Mutating a minibinder against a Kineococcus phosphopantetheine-binding protein

The target, possibly one domain of the full protein: MPAPLTPLTPLTVEAVLSDLASAAGLPREEVAREDPLDDLGVDSIRLMALVDRWRRAGADVSFPRIAAARTVEDVLIVLVPTPSRKA

The starting binder, 65 residues long: PTRREALQAVARRLRRDIPTIKRLIREAERRGGGRDNEAYLRSLRINHVKLKENLAAAIREARAA

Backbone model:
Amino acid sequence: MPAPLTPLTPLTVEAVLSDLASAAGLPREEVAREDPLDDLGVDSIRLMALVDRWRRAGADVSFPRIAAARTVEDVLIVLVPTPSRKA
Amino acid sequence: PTRREALQAVARRLRRDIPTIKRLIREAERRGGGRDNEAYLRSLRINHVKLKENLAAAIREARAA
């Protein structure tokens, strides 16, 4: 069985997207950056667990800041600073 | 929506979730004993505290927005 969540390592775009997909019960490929966060159907308890996981991985974020994000991309912007996302 | 409005929506969502987790705690307390139920109950109590803390934070951040 594949692991439901990524290992605890420095946060990357792919790790965050995989975490969101797993919490939503969706295949990774069904989560797009443009998707409204609310469309993923992640309840508050699961989202709190994700924020805790990301904080243990070093993110300095609050739950309300993540929960107020409009899209998956907005979550990525908060969690993965722009220099680490450059091609 | 504005940042304030988004944070107010977060607060409303958390206010709705608090009674649900309180019911789950009460049900787990009635179930009683067993190590699996005790771990579950501990997790619920931690999440209940976190919901209240995150509600307070959402209200504070909305006021500052």

The site was mostly helical. The binder's first helix laid A6, L7, V10 and L14 against a nonpolar patch formed by target F63, P64, A67 and A68, while its R13 and D17 hydrogen-bonded to target S44. The second helix ran from target I45, M48 and D52 across to S62, F63 and P64.

All structures and binding effects here came from computation rather than measurement. Each design was compared with its parent sequence, the best one so far, beginning with the starting binder.

When E61I was introduced, the target was predicted to be held far more weakly. Binder E61 had hydrogen-bonded to target S62 and rested against P64. Isoleucine cannot make that bond, a possible cause, but the design could not be placed reliably on the target.

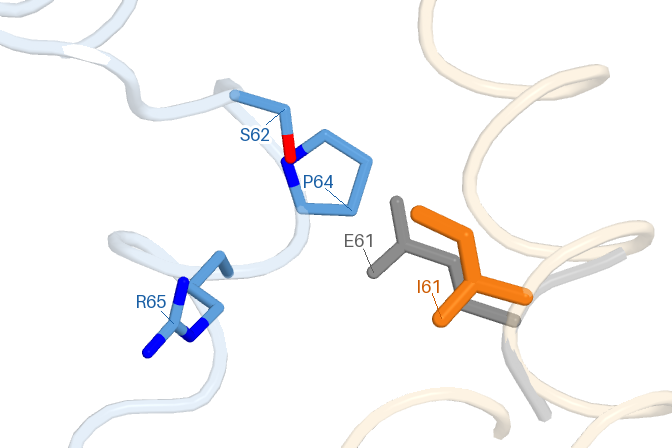
E61I beside target S62, P64 and R65, with the old side chain gray, the new one orange and target residues blue. In every panel, a dashed line is a polar contact in that particular model; the text goes by what most predictions agree on, which may be fewer bonds.

With E61V, the modelled association seemed to deteriorate sharply. Valine is smaller than isoleucine but equally unable to bond to target S62, and again no dependable structure emerged.

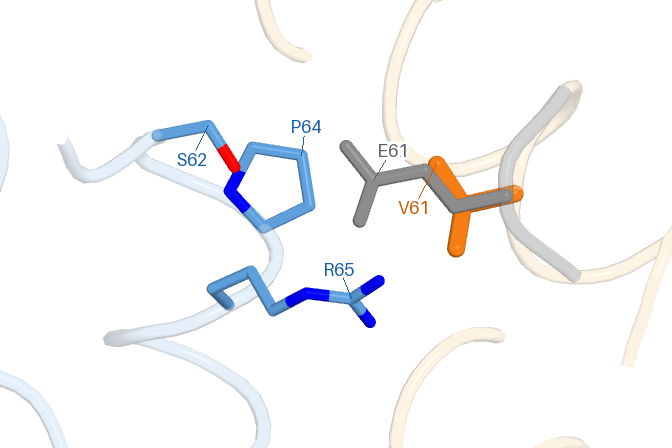
E61V beside target S62, P64 and R65.

Following N47V, the predicted complex was about equally stable. Binder N47 had touched target I45 and M48, whereas valine reached only I45, suggesting that this contact with M48 was dispensable. The parent sequence was retained.

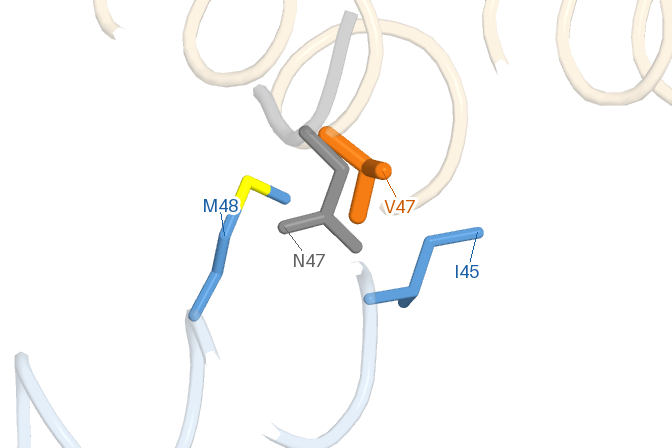
N47V with target I45 and M48.

Once E61R was in place, the target was expected to be held much more weakly. The binding arrangement was uncertain, but a long positive side chain near target R65 may have been repelled. All three replacements removed the carboxylate that bonded to target S62, the simplest shared explanation.

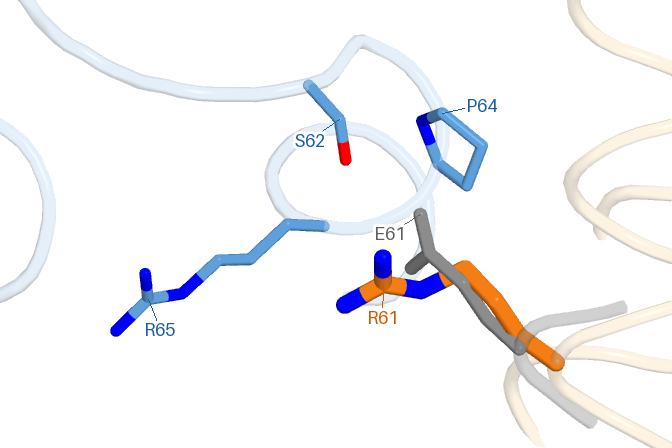
E61R laid onto the parent's pose, with target S62, P64 and R65.

With P1M, the computed association seemed to weaken. Binder P1 had only grazed target R70, and methionine found no lasting partner. Binder R3 also came close to target R65, so repulsion between positive charges may have contributed.

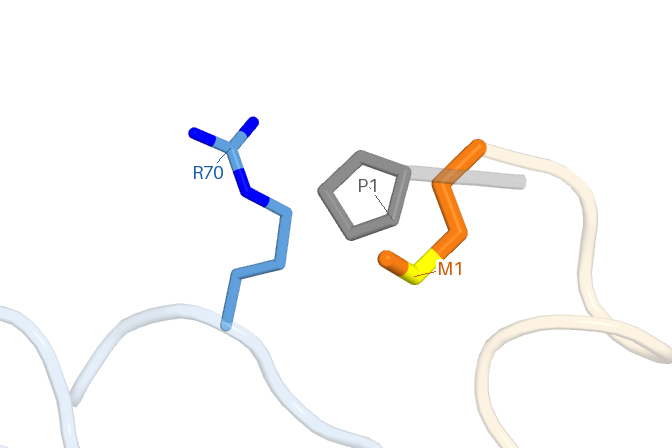
P1M with target R70.

Following R13H, the modelled complex was far less stable. Binder R13 had hydrogen-bonded to target S44 and the backbone of V42. Histidine is shorter and mostly uncharged, and probably could not reproduce those bonds, although its contacts could not be established.

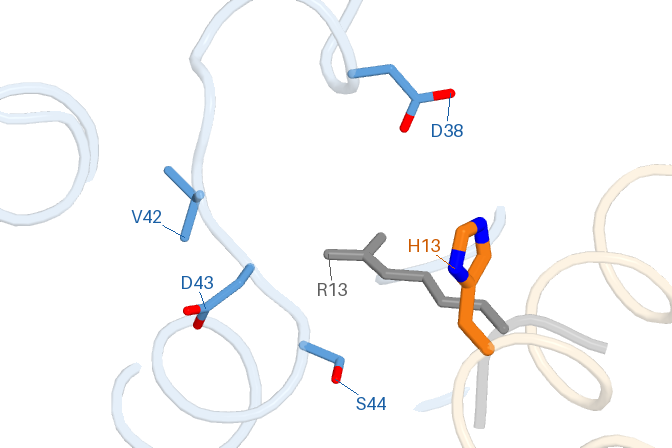
R13H with target D38, V42, D43 and S44.

When K50N was made, the predicted hold on the target loosened. Binder K50 had lain against target M48 and formed a salt bridge with D52. Asparagine kept the former contact but lost the bridge, the likely cost. Binder N47 also parted from target M48.

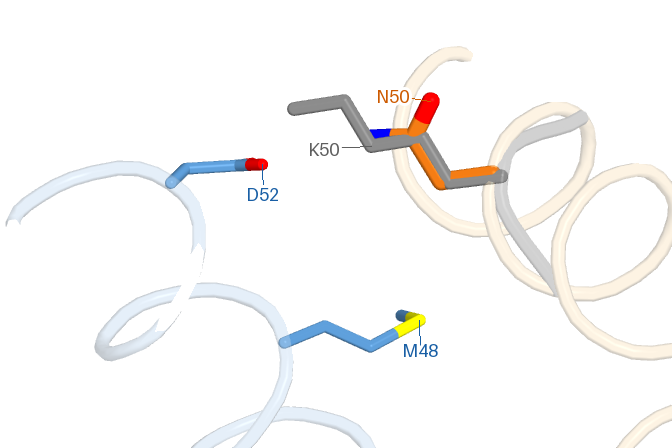
K50N with target M48 and D52.

With A56R, the computed association seemed to hold. Neither side chain engaged the target consistently, which probably explained the tolerance for so different a residue. The starting binder remained the parent sequence.

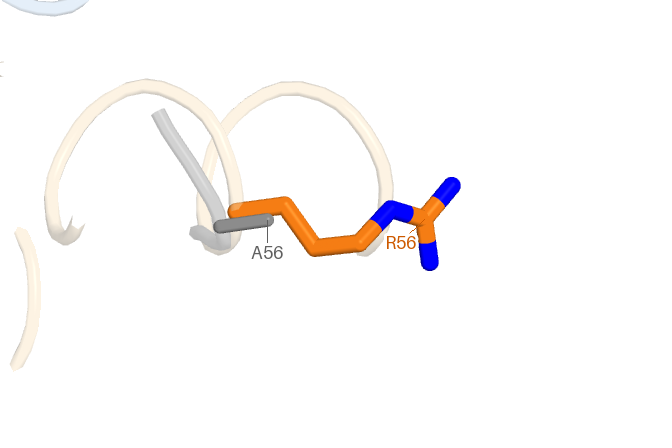
A56R, with no target residue close enough to draw.

Following A6Y, the complex was predicted to be much less stable. The methyl group of binder A6 had sat against target A68. A tyrosine ring may have been too large for that close approach, though no trustworthy placement was available to show it.

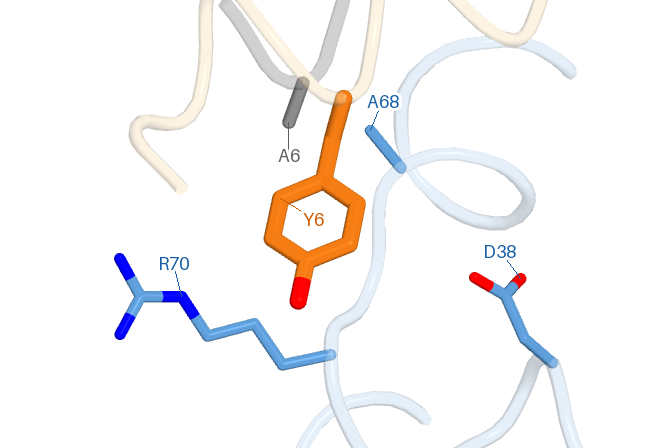
A6Y with target D38, A68 and R70.

Once D17H was introduced, the target was expected to be held far more weakly. Binder D17 had hydrogen-bonded to target S44, a natural pairing of carboxylate and hydroxyl. Histidine's ring may have suited that geometry poorly, but how this design would sit remained unclear.

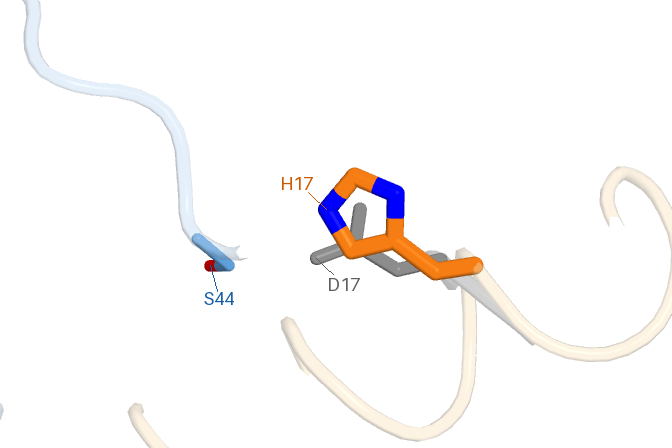
D17H with target S44.

With V10F, the modelled association seemed to deteriorate severely. Binder V10 had nestled against target A67 and A68, whose short side chains let a helix come close. Phenylalanine plausibly crowded the surfaces apart, although its position could not be determined.

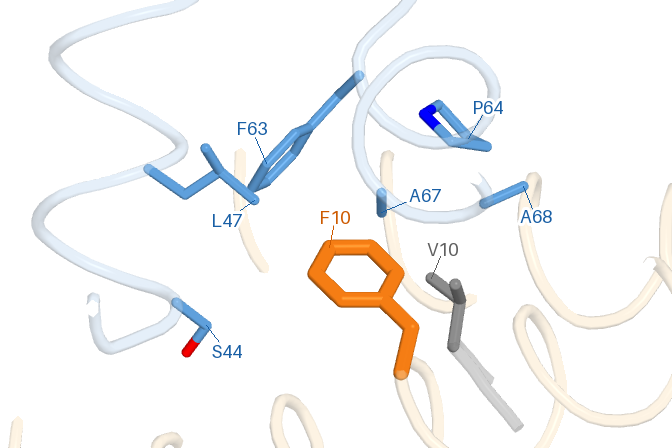
V10F with target S44, L47, F63, P64, A67 and A68.

Following A57I, the predicted complex was more stable. Both alanine and isoleucine contacted target P64, but the larger side chain probably covered more of the nonpolar proline ring. Binder E61 gave up its own contact with P64 while keeping its bond to target S62. This design became the parent sequence.

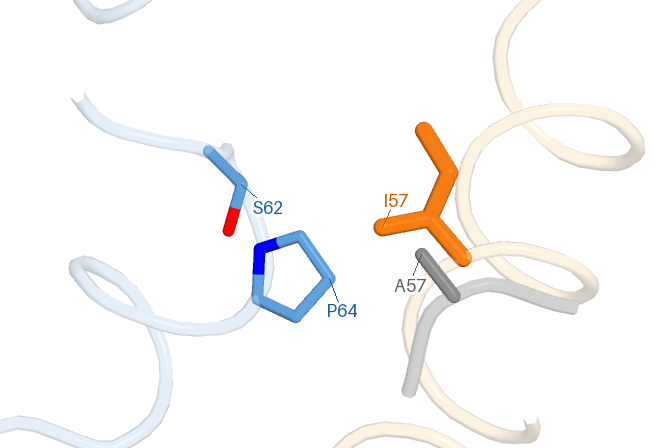
A57I with target S62 and P64.

When N54Y was added, the computed hold on the target became far weaker. Binder N54 had leaned on target F63. Aromatic rings can pair well if they have room, and tyrosine may have lacked it here. The design had no well-defined binding arrangement and was set aside.

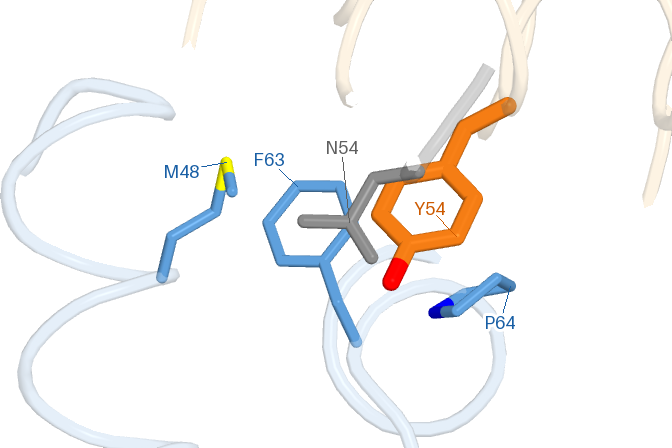
N54Y with target M48, F63 and P64.

With T20N, the predicted association seemed to improve. Neither threonine nor asparagine at this position in the binder's first helix made a persistent contact with the target, so the contacts did not explain the gain. The mutation joined A57I in the parent sequence.

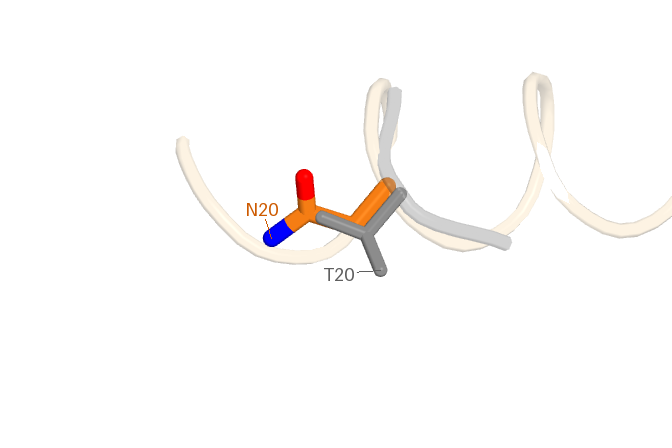
T20N, with no target residue near enough to draw.

Following R13M, the modelled complex was less stable. Methionine touched target F63 but lost arginine's hydrogen bonds to target V42 and S44. Together with the earlier histidine result, this suggested that the position needed both reach and hydrogen-bond donors. Arginine stayed.

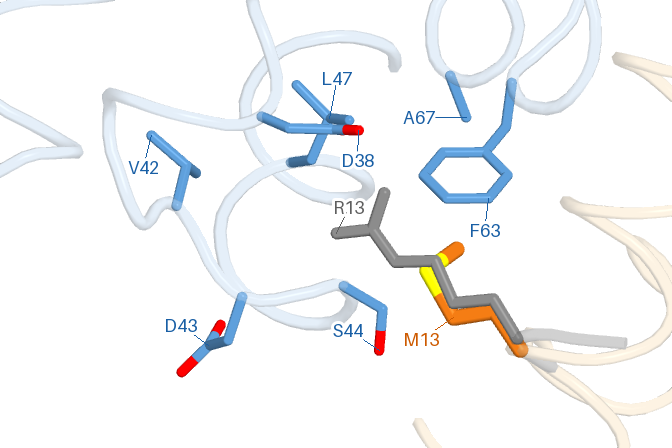
R13M with target D38, V42, D43, S44, L47, F63 and A67.

Once L7M was in place, the target was predicted to be held far more weakly. Binder L7 had spanned target P64 and A68, while methionine met only P64. Elsewhere, binder A6, L51 and A58 lost their contacts with target A68, I45 and P64, respectively. Binder R13 gained a salt bridge with target D38, and binder D17 and I21 settled against target S44 and I45. The binder appeared to have shifted, with the new contacts failing to repay the lost nonpolar fit, and leucine was kept.

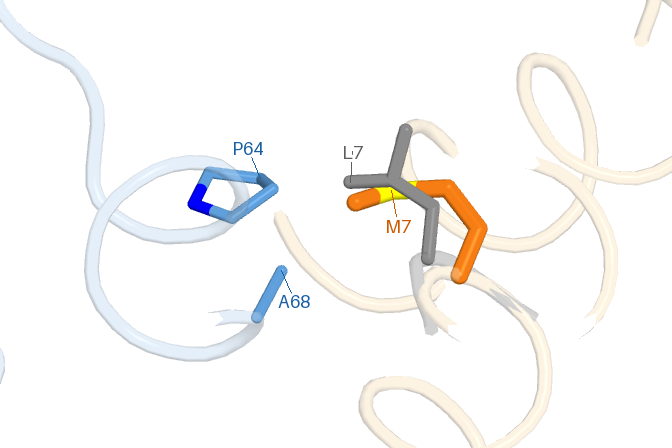
L7M with target P64 and A68.

The best design carried A57I and T20N. Its interface was modelled with confidence, and it was predicted to bind far better than the starting binder.

Its sequence: PTRREALQAVARRLRRDIPNIKRLIREAERRGGGRDNEAYLRSLRINHVKLKENLAIAIREARAA

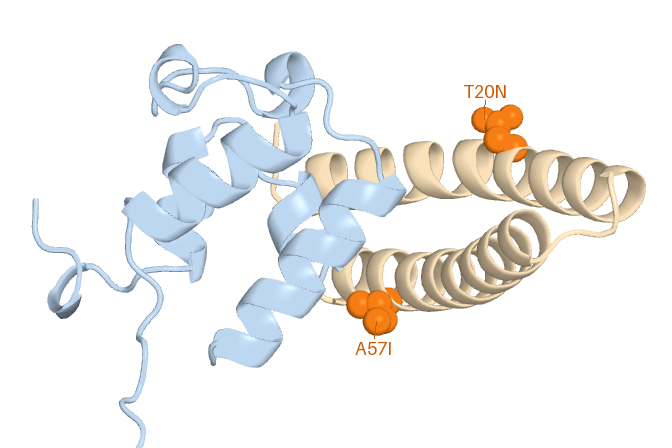
The final complex, with the target pale blue, the binder pale orange and side chains that differ from the start as orange spheres.

For this target, the predictions favored a close nonpolar fit around F63, P64, A67 and A68. On the binder, that meant a small residue at A6, branched aliphatic side chains at L7 and V10, a compact residue at N54, and isoleucine over alanine at position 57. Binder L14, L51 and A58 added nonpolar contacts but were never varied. Asparagine was preferred to threonine at position 20 for no evident reason, while positions 47 and 56 each tolerated the one substitution tried.

The predictions also favored keeping the binder's charged partners for the target's polar groups: R13 for the V42 backbone and S44, D17 for S44, K50 for D52, and E61 for S62. They argued against giving up those bonds, putting methionine at binder position 1 or 7, or placing aromatic rings at positions 6, 10 and 54.